# Reshaping a minibinder against a biotin/lipoyl-binding carrier protein

The target was a biotin/lipoyl-binding carrier protein from Actinomycetes.

Target sequence: MAARERVSHRYAAKRNPTSKETGMSDEIRAEMVANVWKITTEVGAEVSEGDTLVILESMKMEIPVVAESEGTVSRIAVNEGDVVQEGDLIAVIG

Starting minibinder: SMSRREKLEAIADEGVELAEEYGAGSFTEEIAERILREGEEEGLSPAEIVKDLAEFILEEEDNPPMARDLMKYVSREDPELAQEVDEAFDQ

Co-folded model of the target and the binder:
Amino acid sequence: MAARERVSHRYAAKRNPTSKETGMSDEIRAEMVANVWKITTEVGAEVSEGDTLVILESMKMEIPVVAESEGTVSRIAVNEGDVVQEGDLIAVIG
Amino acid sequence: SMSRREKLEAIADEGVELAEEYGAGSFTEEIAERILREGEEEGLSPAEIVKDLAEFILEEEDNPPMARDLMKYVSREDPELAQEVDEAFDQ
């Protein structure tokens, strides 16, 4: 049985660019219907691949939405309590 | 557009394919068909039947990633049904 762990906020408050060589932003979108339970990052935060941005809830389980690349959070498109559908924008990195 | 039964069968088929991918040996074609049949006999809604498929994965296979992948499929194919399923879990 997996131990329950408290999700901690991990922010990198750096302004240094850490963008990919391509210069493209990364749009993080919902992959299924879910409720937005917690937003664990903020605009301006520095993130690495795998860092949690938002926690969704579906089927009574928590579903972390993670950064797929390193960069700076430029937008958070959802609010806690929202319902999202597959394809809905959640956040932008870069 | 697909009939109610055809949608349920497609979802069950996706579950069986996911079971092969995840090595979830209890979620067989026979089990999925039984869940569909019994739900229809009991007058369950399509959402309640899909919830039962997902609950089997969660409870009998203890496999949240597989259940999530099934609901990704449902969310893509029928967003309205996917929302109804999630609401059914809240009952």

Every structure and binding outcome here came from computation, and none was measured.

## Helix 5 and the target's Val33 and Met59

We began with isoleucine in place of Ala82, a residue on the binder's helix 5 that rested against the target's Val33. In this variant, predicted recognition of the target was far poorer than in the parent sequence, meaning the best design so far. No reliable pose emerged. A larger hydrophobic group can bury more surface, but only where there is room, and here there probably was little.

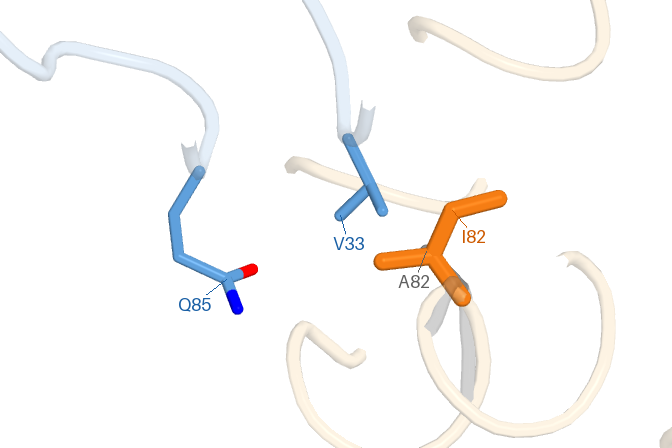
Isoleucine (orange) in place of the binder's Ala82 (gray), with the target's Val33 and Gln85 in blue. In every panel, a dashed line is a polar contact in that particular model; the description keeps to bonds found in a majority of the models.

Next came lysine in place of Asp86 and glutamate in place of Phe89. The aspartate had hydrogen-bonded to the target's Asn35, Ser58 and Met59 backbone, close to the like-charged Glu57, while the phenylalanine lay against that same methionine. The binder bearing both was predicted to stick worse than the parent sequence. Lys86 formed a salt bridge with target Glu57 but lost the aspartate's hydrogen bonds, and Glu89 brought a new negative charge close by. The binder's Ala67 and Met71 also left target Met59. One salt bridge apparently could not repay those costs.

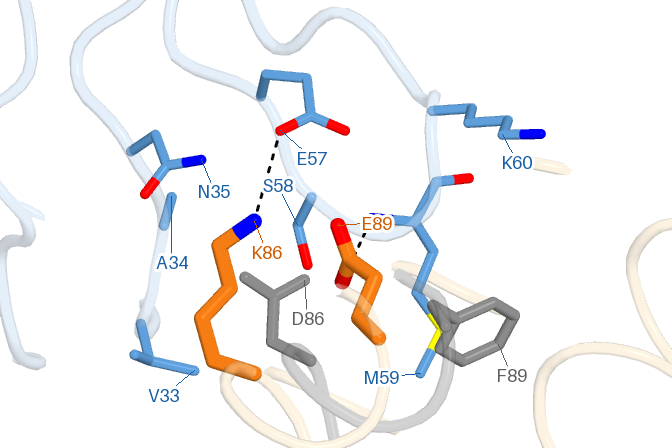
Lysine in place of Asp86 and glutamate in place of Phe89, with the target's Asn35, Glu57 and Met59.

Serine in place of Met71, with isoleucine in place of Phe89, altered two side chains that both touched the target's Met59. The pair was computed to disfavor complex formation strongly, and left no trustworthy pose. Shrinking both probably stripped hydrophobic cover from the target's methionine, though their effects could not be separated.

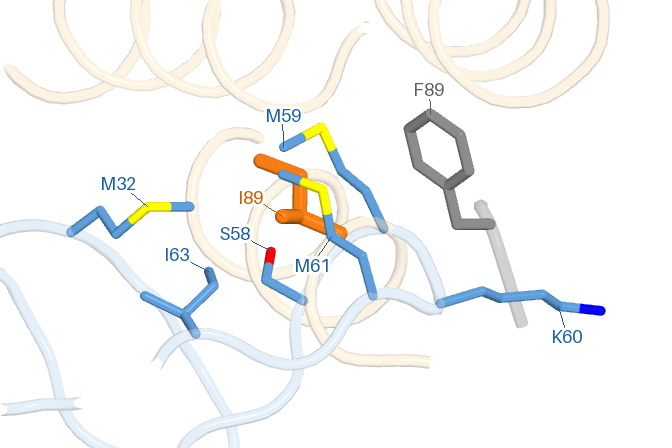
Isoleucine in place of Phe89, with the target's Ser58, Met59, Lys60 and Met61.

## Helix 4 and the target's methionines

On helix 4, a variant carried glutamine in place of Arg68 and valine in place of Ser75. The arginine had leaned on the target's Met32 and Ile63; the serine touched Met32 too and hydrogen-bonded to the target's backbone at Val33. Modelled recognition was far poorer than in the parent sequence, with no dependable placement of the binder. Valine has no hydroxyl, so losing that hydrogen bond was one plausible cause.

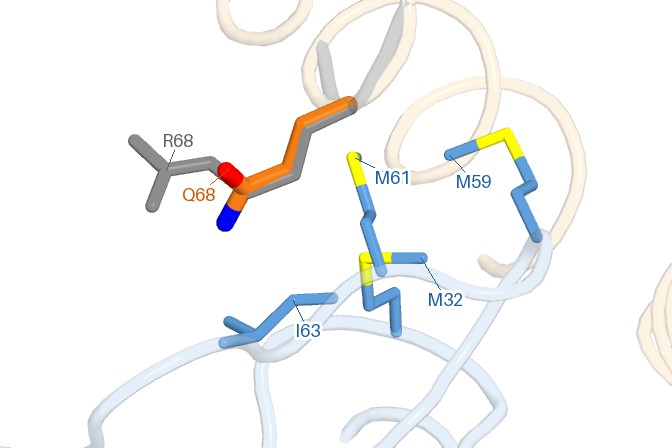
Glutamine in place of Arg68, with the target's Met32, Met61 and Ile63.

What about tryptophan in place of Arg68, on its own, facing the target's Met32 and Ile63? This binder was predicted to stick far worse than the parent sequence, and its pose was uncertain. The patch was hydrophobic, but a broad, rigid ring may have been unable to fit where a flexible arginine could.

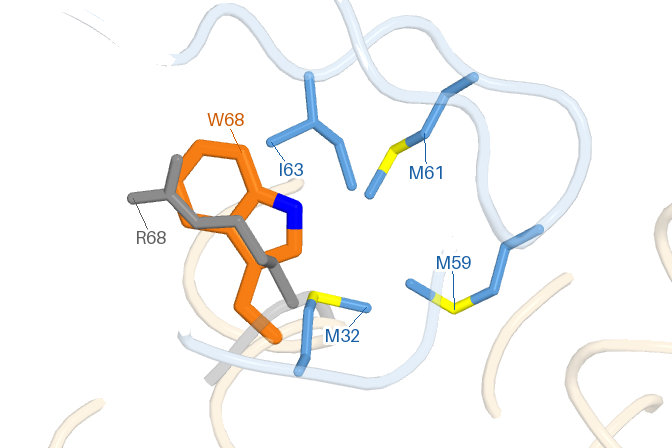
Tryptophan in place of Arg68, with the target's Met32, Met59, Met61 and Ile63.

Next door, tyrosine in place of Ala67 replaced a methyl group that sat against the target's Met59. The substitution was predicted to weigh heavily against complex formation. There was no convincing complex to inspect, but crowding around the methionine seemed a reasonable explanation.

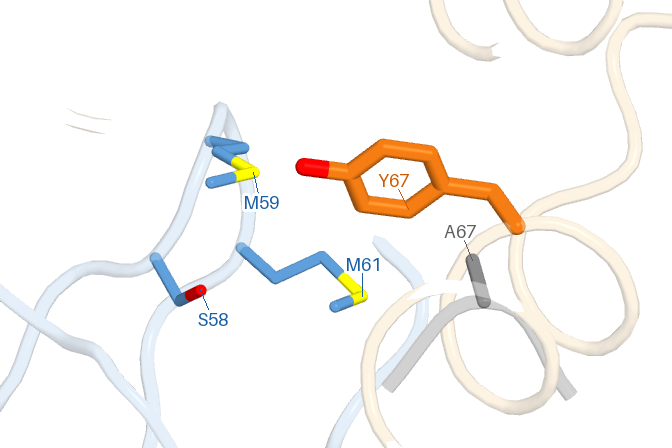
Tyrosine in place of Ala67, with the target's Ser58, Met59 and Met61.

Isoleucine in place of Met71 changed another neighbor of the target's Met59. In this variant, computed recognition fell far below that of the parent sequence, and no credible pose remained. The two side chains are similar in size and both hydrophobic, so shape probably mattered: isoleucine branches near the backbone and lacks methionine's flexible reach.

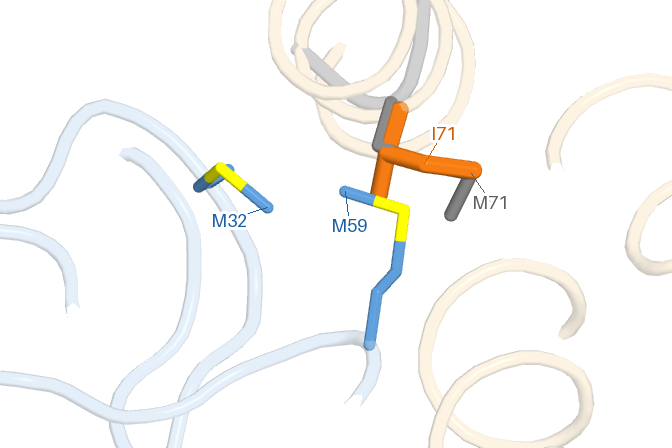
Isoleucine in place of Met71, with the target's Met32 and Met59.

## Around the target's Met32 and Val33 loop

Then came tyrosine in place of Pro79 and threonine in place of Ala82. The proline had only grazed the target's Val33 and Gln85, while the alanine sat against that valine. The binder bearing these was expected to stick much worse than the parent sequence, and could not be placed with confidence. Threonine branches as isoleucine does and may likewise have crowded position 82, although the tyrosine could also have been responsible.

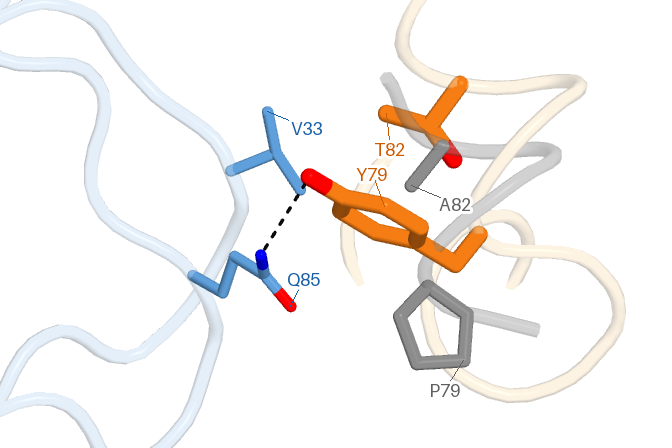
Tyrosine in place of Pro79 and threonine in place of Ala82, with the target's Val33 and Gln85.

Threonine in place of Ala82 appeared again, now with arginine in place of Ser75. Both original residues had met the target's Val33, the alanine by packing and the serine through a hydrogen bond to its backbone. In the prediction, the pair greatly disfavored complex formation and gave no reliable pose. This loop probably came too close to the binder to admit both larger groups.

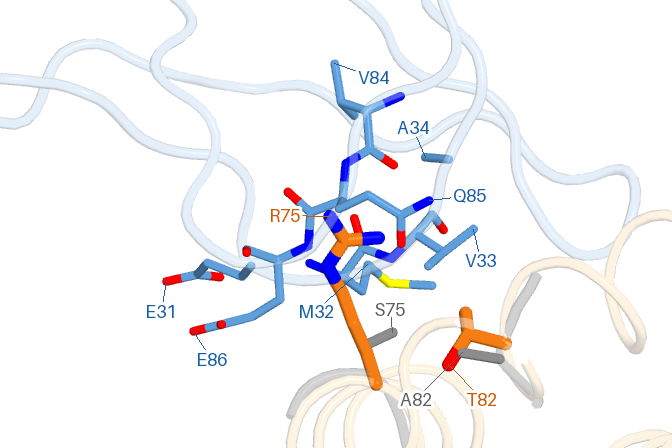
Arginine in place of Ser75 and threonine in place of Ala82, with the target's Met32, Val33 and Glu86.

Another variant put glutamate in place of Arg68, which had contacted the target's Met32 and Ile63, and glycine in place of Ala82, beside target Val33. Predicted recognition was far poorer than in the parent sequence. Both new residues merely brushed the target, and the binder's Asp86 lost its hydrogen bonds to target Ser58 and the Met59 backbone. Shortening both side chains seemed to leave the interface underpacked.

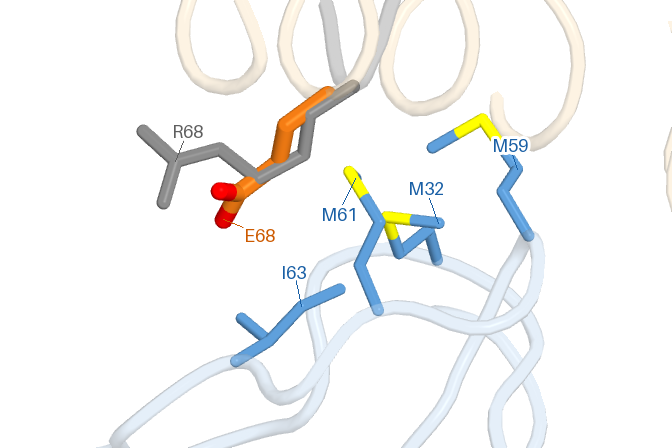
Glutamate in place of Arg68, with the target's Met32, Met59 and Ile63.

## Position 86 and the neighboring helix 4

Still on the starting design, we came to aspartate in place of Pro46 and asparagine in place of Asp86. The proline had no lasting contact with the target, whereas Asp86 made its hydrogen bonds near the target's Glu57. This binder was predicted to stick better, and it became the parent sequence.

Asn86 hydrogen-bonded to the target's Ser58 and to its backbone at Val33 and Met59. The binder's Arg76 gained a salt bridge with target Glu86, and its Ser75 settled against target Val33. The amide probably relieved charge repulsion while supplying a hydrogen-bond donor in nearly the same shape, but a contribution from Asp46 could not be excluded.

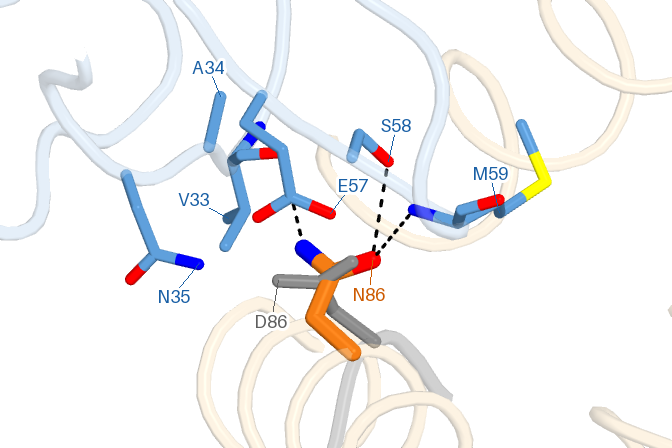
Asparagine in place of Asp86, with the target's Val33, Glu57, Ser58 and Met59.

On that background came phenylalanine in place of Arg68 and leucine in place of Ser75. Both old residues had touched the target's Met32, and the serine also held the target's Val33 backbone. The substitutions were computed to disfavor complex formation sharply, leaving the pose unresolved. A rigid ring at 68 and a missing hydroxyl at 75 both echoed earlier variants, and either might have sufficed.

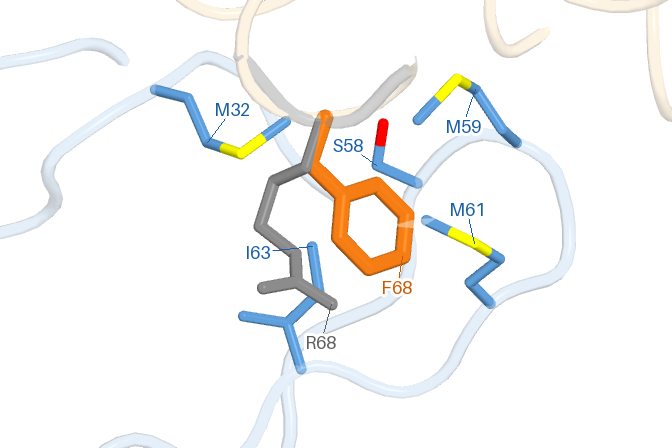
Phenylalanine in place of Arg68, with the target's Met32, Met61 and Ile63.

Valine in place of Ala67 and valine in place of Ser75 modestly enlarged two residues, the first facing the target's Met59 and the second its Met32 and Val33. In this variant, modelled recognition was much poorer than in the parent sequence, with no believable complex. Branching near the backbone is generally awkward in helices, and here it may have added to the cost of losing the serine's hydrogen bond.

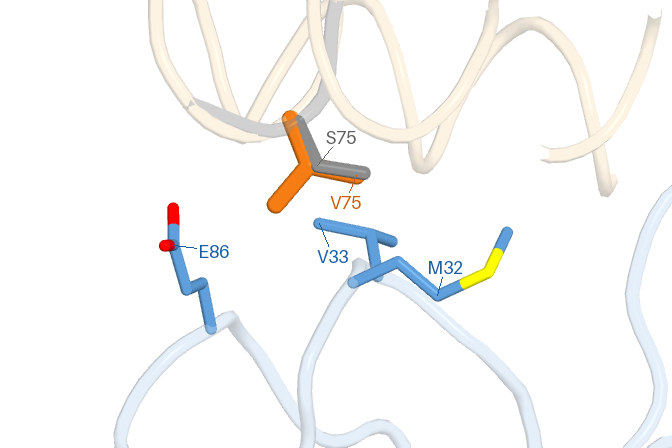
Valine in place of Ser75, with the target's Met32, Val33 and Glu86.

Methionine in place of Asn86 exchanged the amide that bonded to the target's Ser58 and backbone for a nonpolar chain. The resulting binder was expected to stick worse than the parent sequence. Met86 lay across the target's Val33, Ala34, Asn35 and Val83, but the amide's hydrogen bonds were gone, as was the salt bridge from the binder's Arg76. Packing seemed a poor trade for polar contacts here.

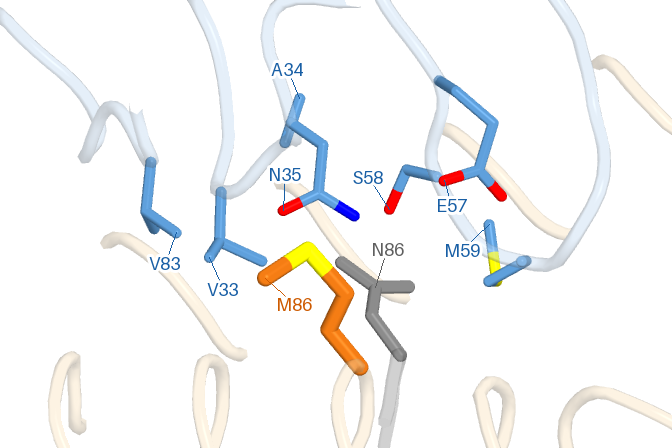
Methionine in place of Asn86, with the target's Val33, Ala34, Asn35 and Val83.

## The patch around the target's Met61

We returned to helix 4 with isoleucine in place of Arg68, which in the parent sequence rested on the target's Met32. This substitution was predicted to favor complex formation, and it was carried forward.

Ile68 nestled against the target's Tyr11, Met61 and Ile63, and the binder's Leu58 also reached Met61. Farther off, binder Gln83 regained a hydrogen bond to target Gln85, while binder Arg76 lost its salt bridge and Asn86 its bond to target Ser58. Because isoleucine came alone, it earned the credit. The contrast with tryptophan suggested that this nonpolar patch needed a compact shape as well as hydrophobicity.

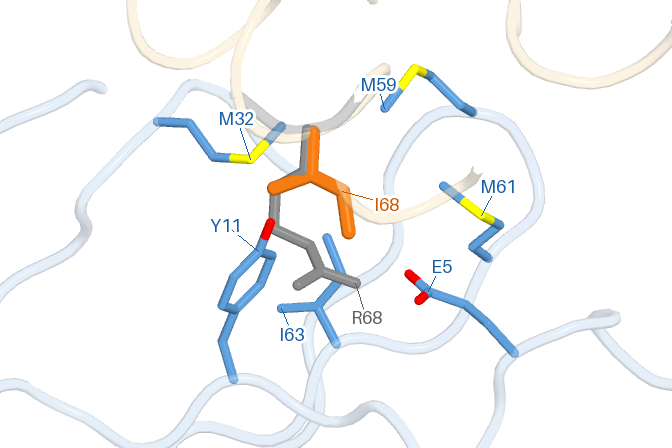
Isoleucine in place of Arg68, with the target's Tyr11, Met32, Met61 and Ile63.

The next variant had tryptophan in place of Pro65, which made no consistent target contact, and tyrosine in place of Ala67, beside the target's Met59. Predicted recognition was far poorer than in the parent sequence. Trp65 reached target Ser8, and Tyr67 hydrogen-bonded to target Ser58 while touching Met59 and Met61. But the binder shifted, pulling its Met71 off target Met59 and its Asp90 off target Asn35. The rings apparently made their contacts at the expense of the existing fit.

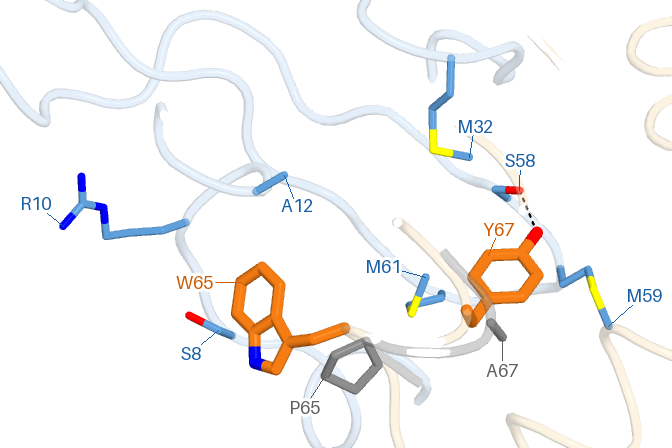
Tryptophan in place of Pro65 and tyrosine in place of Ala67, with the target's Ser8, Ser58, Met59 and Met61.

## Helix 5 and the target's Asn35 and Gln85

Arginine in place of Asn86 and asparagine in place of Asp90 changed two residues that by now both hydrogen-bonded to the target's Asn35, with the aspartate also near target Glu57. The pair was computed to disfavor complex formation strongly. Arg86 kept the hydrogen bond and touched the target's Val33, Ala34 and Val83, but Asn90 scarcely reached Asn35. That lost bond or arginine's bulk may have mattered, though the contacts did not fully explain so large a drop.

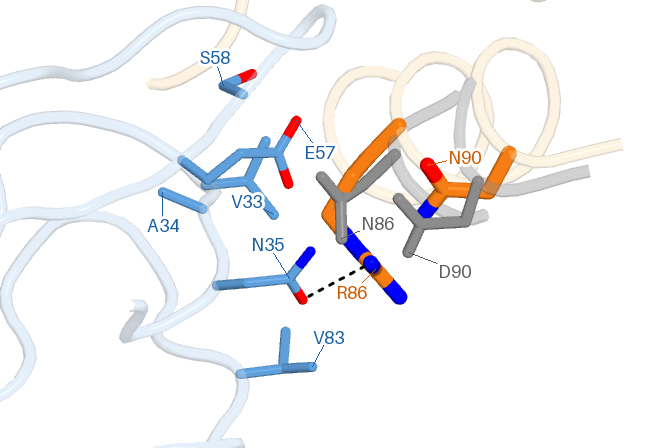
Arginine in place of Asn86 and asparagine in place of Asp90, with the target's Val33, Asn35, Glu57 and Val83.

Then came phenylalanine in place of Tyr73 and leucine in place of Gln83. The tyrosine had no persistent contact with the target, and the glutamine hydrogen-bonded to target Gln85. The binder bearing both was predicted to stick better than the parent sequence, and both were kept. Leu83 lay against Gln85 without the hydrogen bond, while Phe73 still made no regular contact. Leucine may have packed better or steadied its helix, or phenylalanine may have helped the binder's fold; no variant separated them.

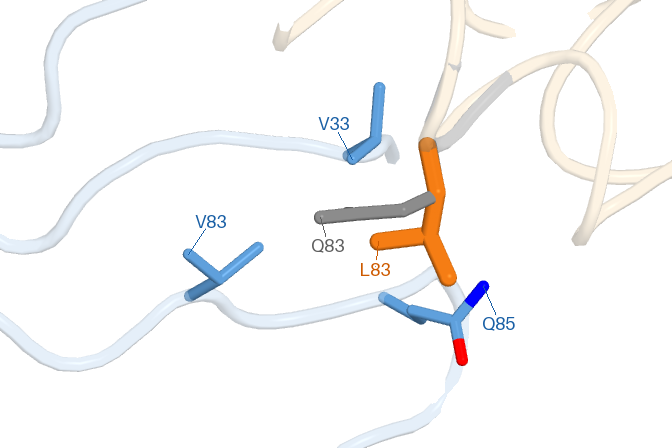
Leucine in place of Gln83, with the target's Val33, Val83 and Gln85.

## The interface as a whole

That variant was the best overall, predicted to bind far better than the starting design. It carried Asp46, Ile68, Phe73, Leu83 and Asn86.

Its sequence: SMSRREKLEAIADEGVELAEEYGAGSFTEEIAERILREGEEEGLSDAEIVKDLAEFILEEEDNPPMAIDLMKFVSREDPELALEVNEAFDQ

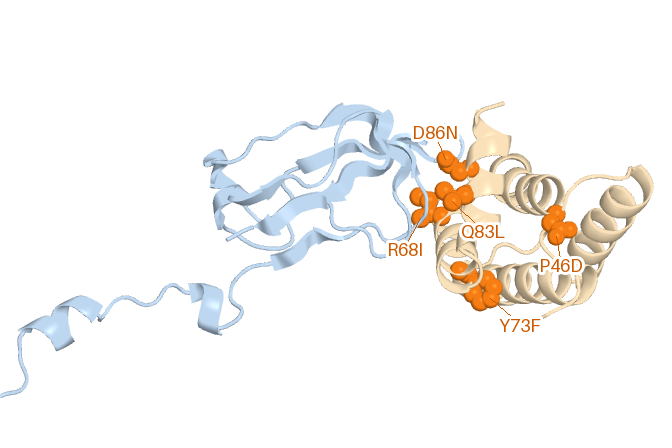
The whole final complex, with the target pale blue, the binder pale orange and the side chains that differ from the start as orange spheres.

So what did this target want? The predictions favored a closely fitted hydrophobic surface around its three methionines. The binder's Leu58, Ala67, Met71 and Phe89 surrounded target Met59, its Leu58, Pro64 and Ile68 met target Met61, and its Met71, Lys72 and Ser75 covered target Met32. Among the residues tried, the preference was for compact isoleucine at 68 and flexible methionine at 71, with alanine at 67 and 82. Serine at 75 and phenylalanine at 89 also seemed worth keeping, although they were only changed in pairs.

Around that core, the predictions favored well-placed polar groups. The binder's Ser75 bonded to the target's Val33 backbone, its Lys72 paired with target Glu31, and its Asn86 and Asp90 held target Asn35. A short, neutral amide appeared to suit position 86, and leucine fitted at 83 beside target Gln85.

The predictions argued against bulk at 67, 75 and 82, aromatic rings at 68, branching at 71 and long side chains at 86. On this surface, a new contact seldom seemed worth disturbing the close fit around the target's Val33 and Met59.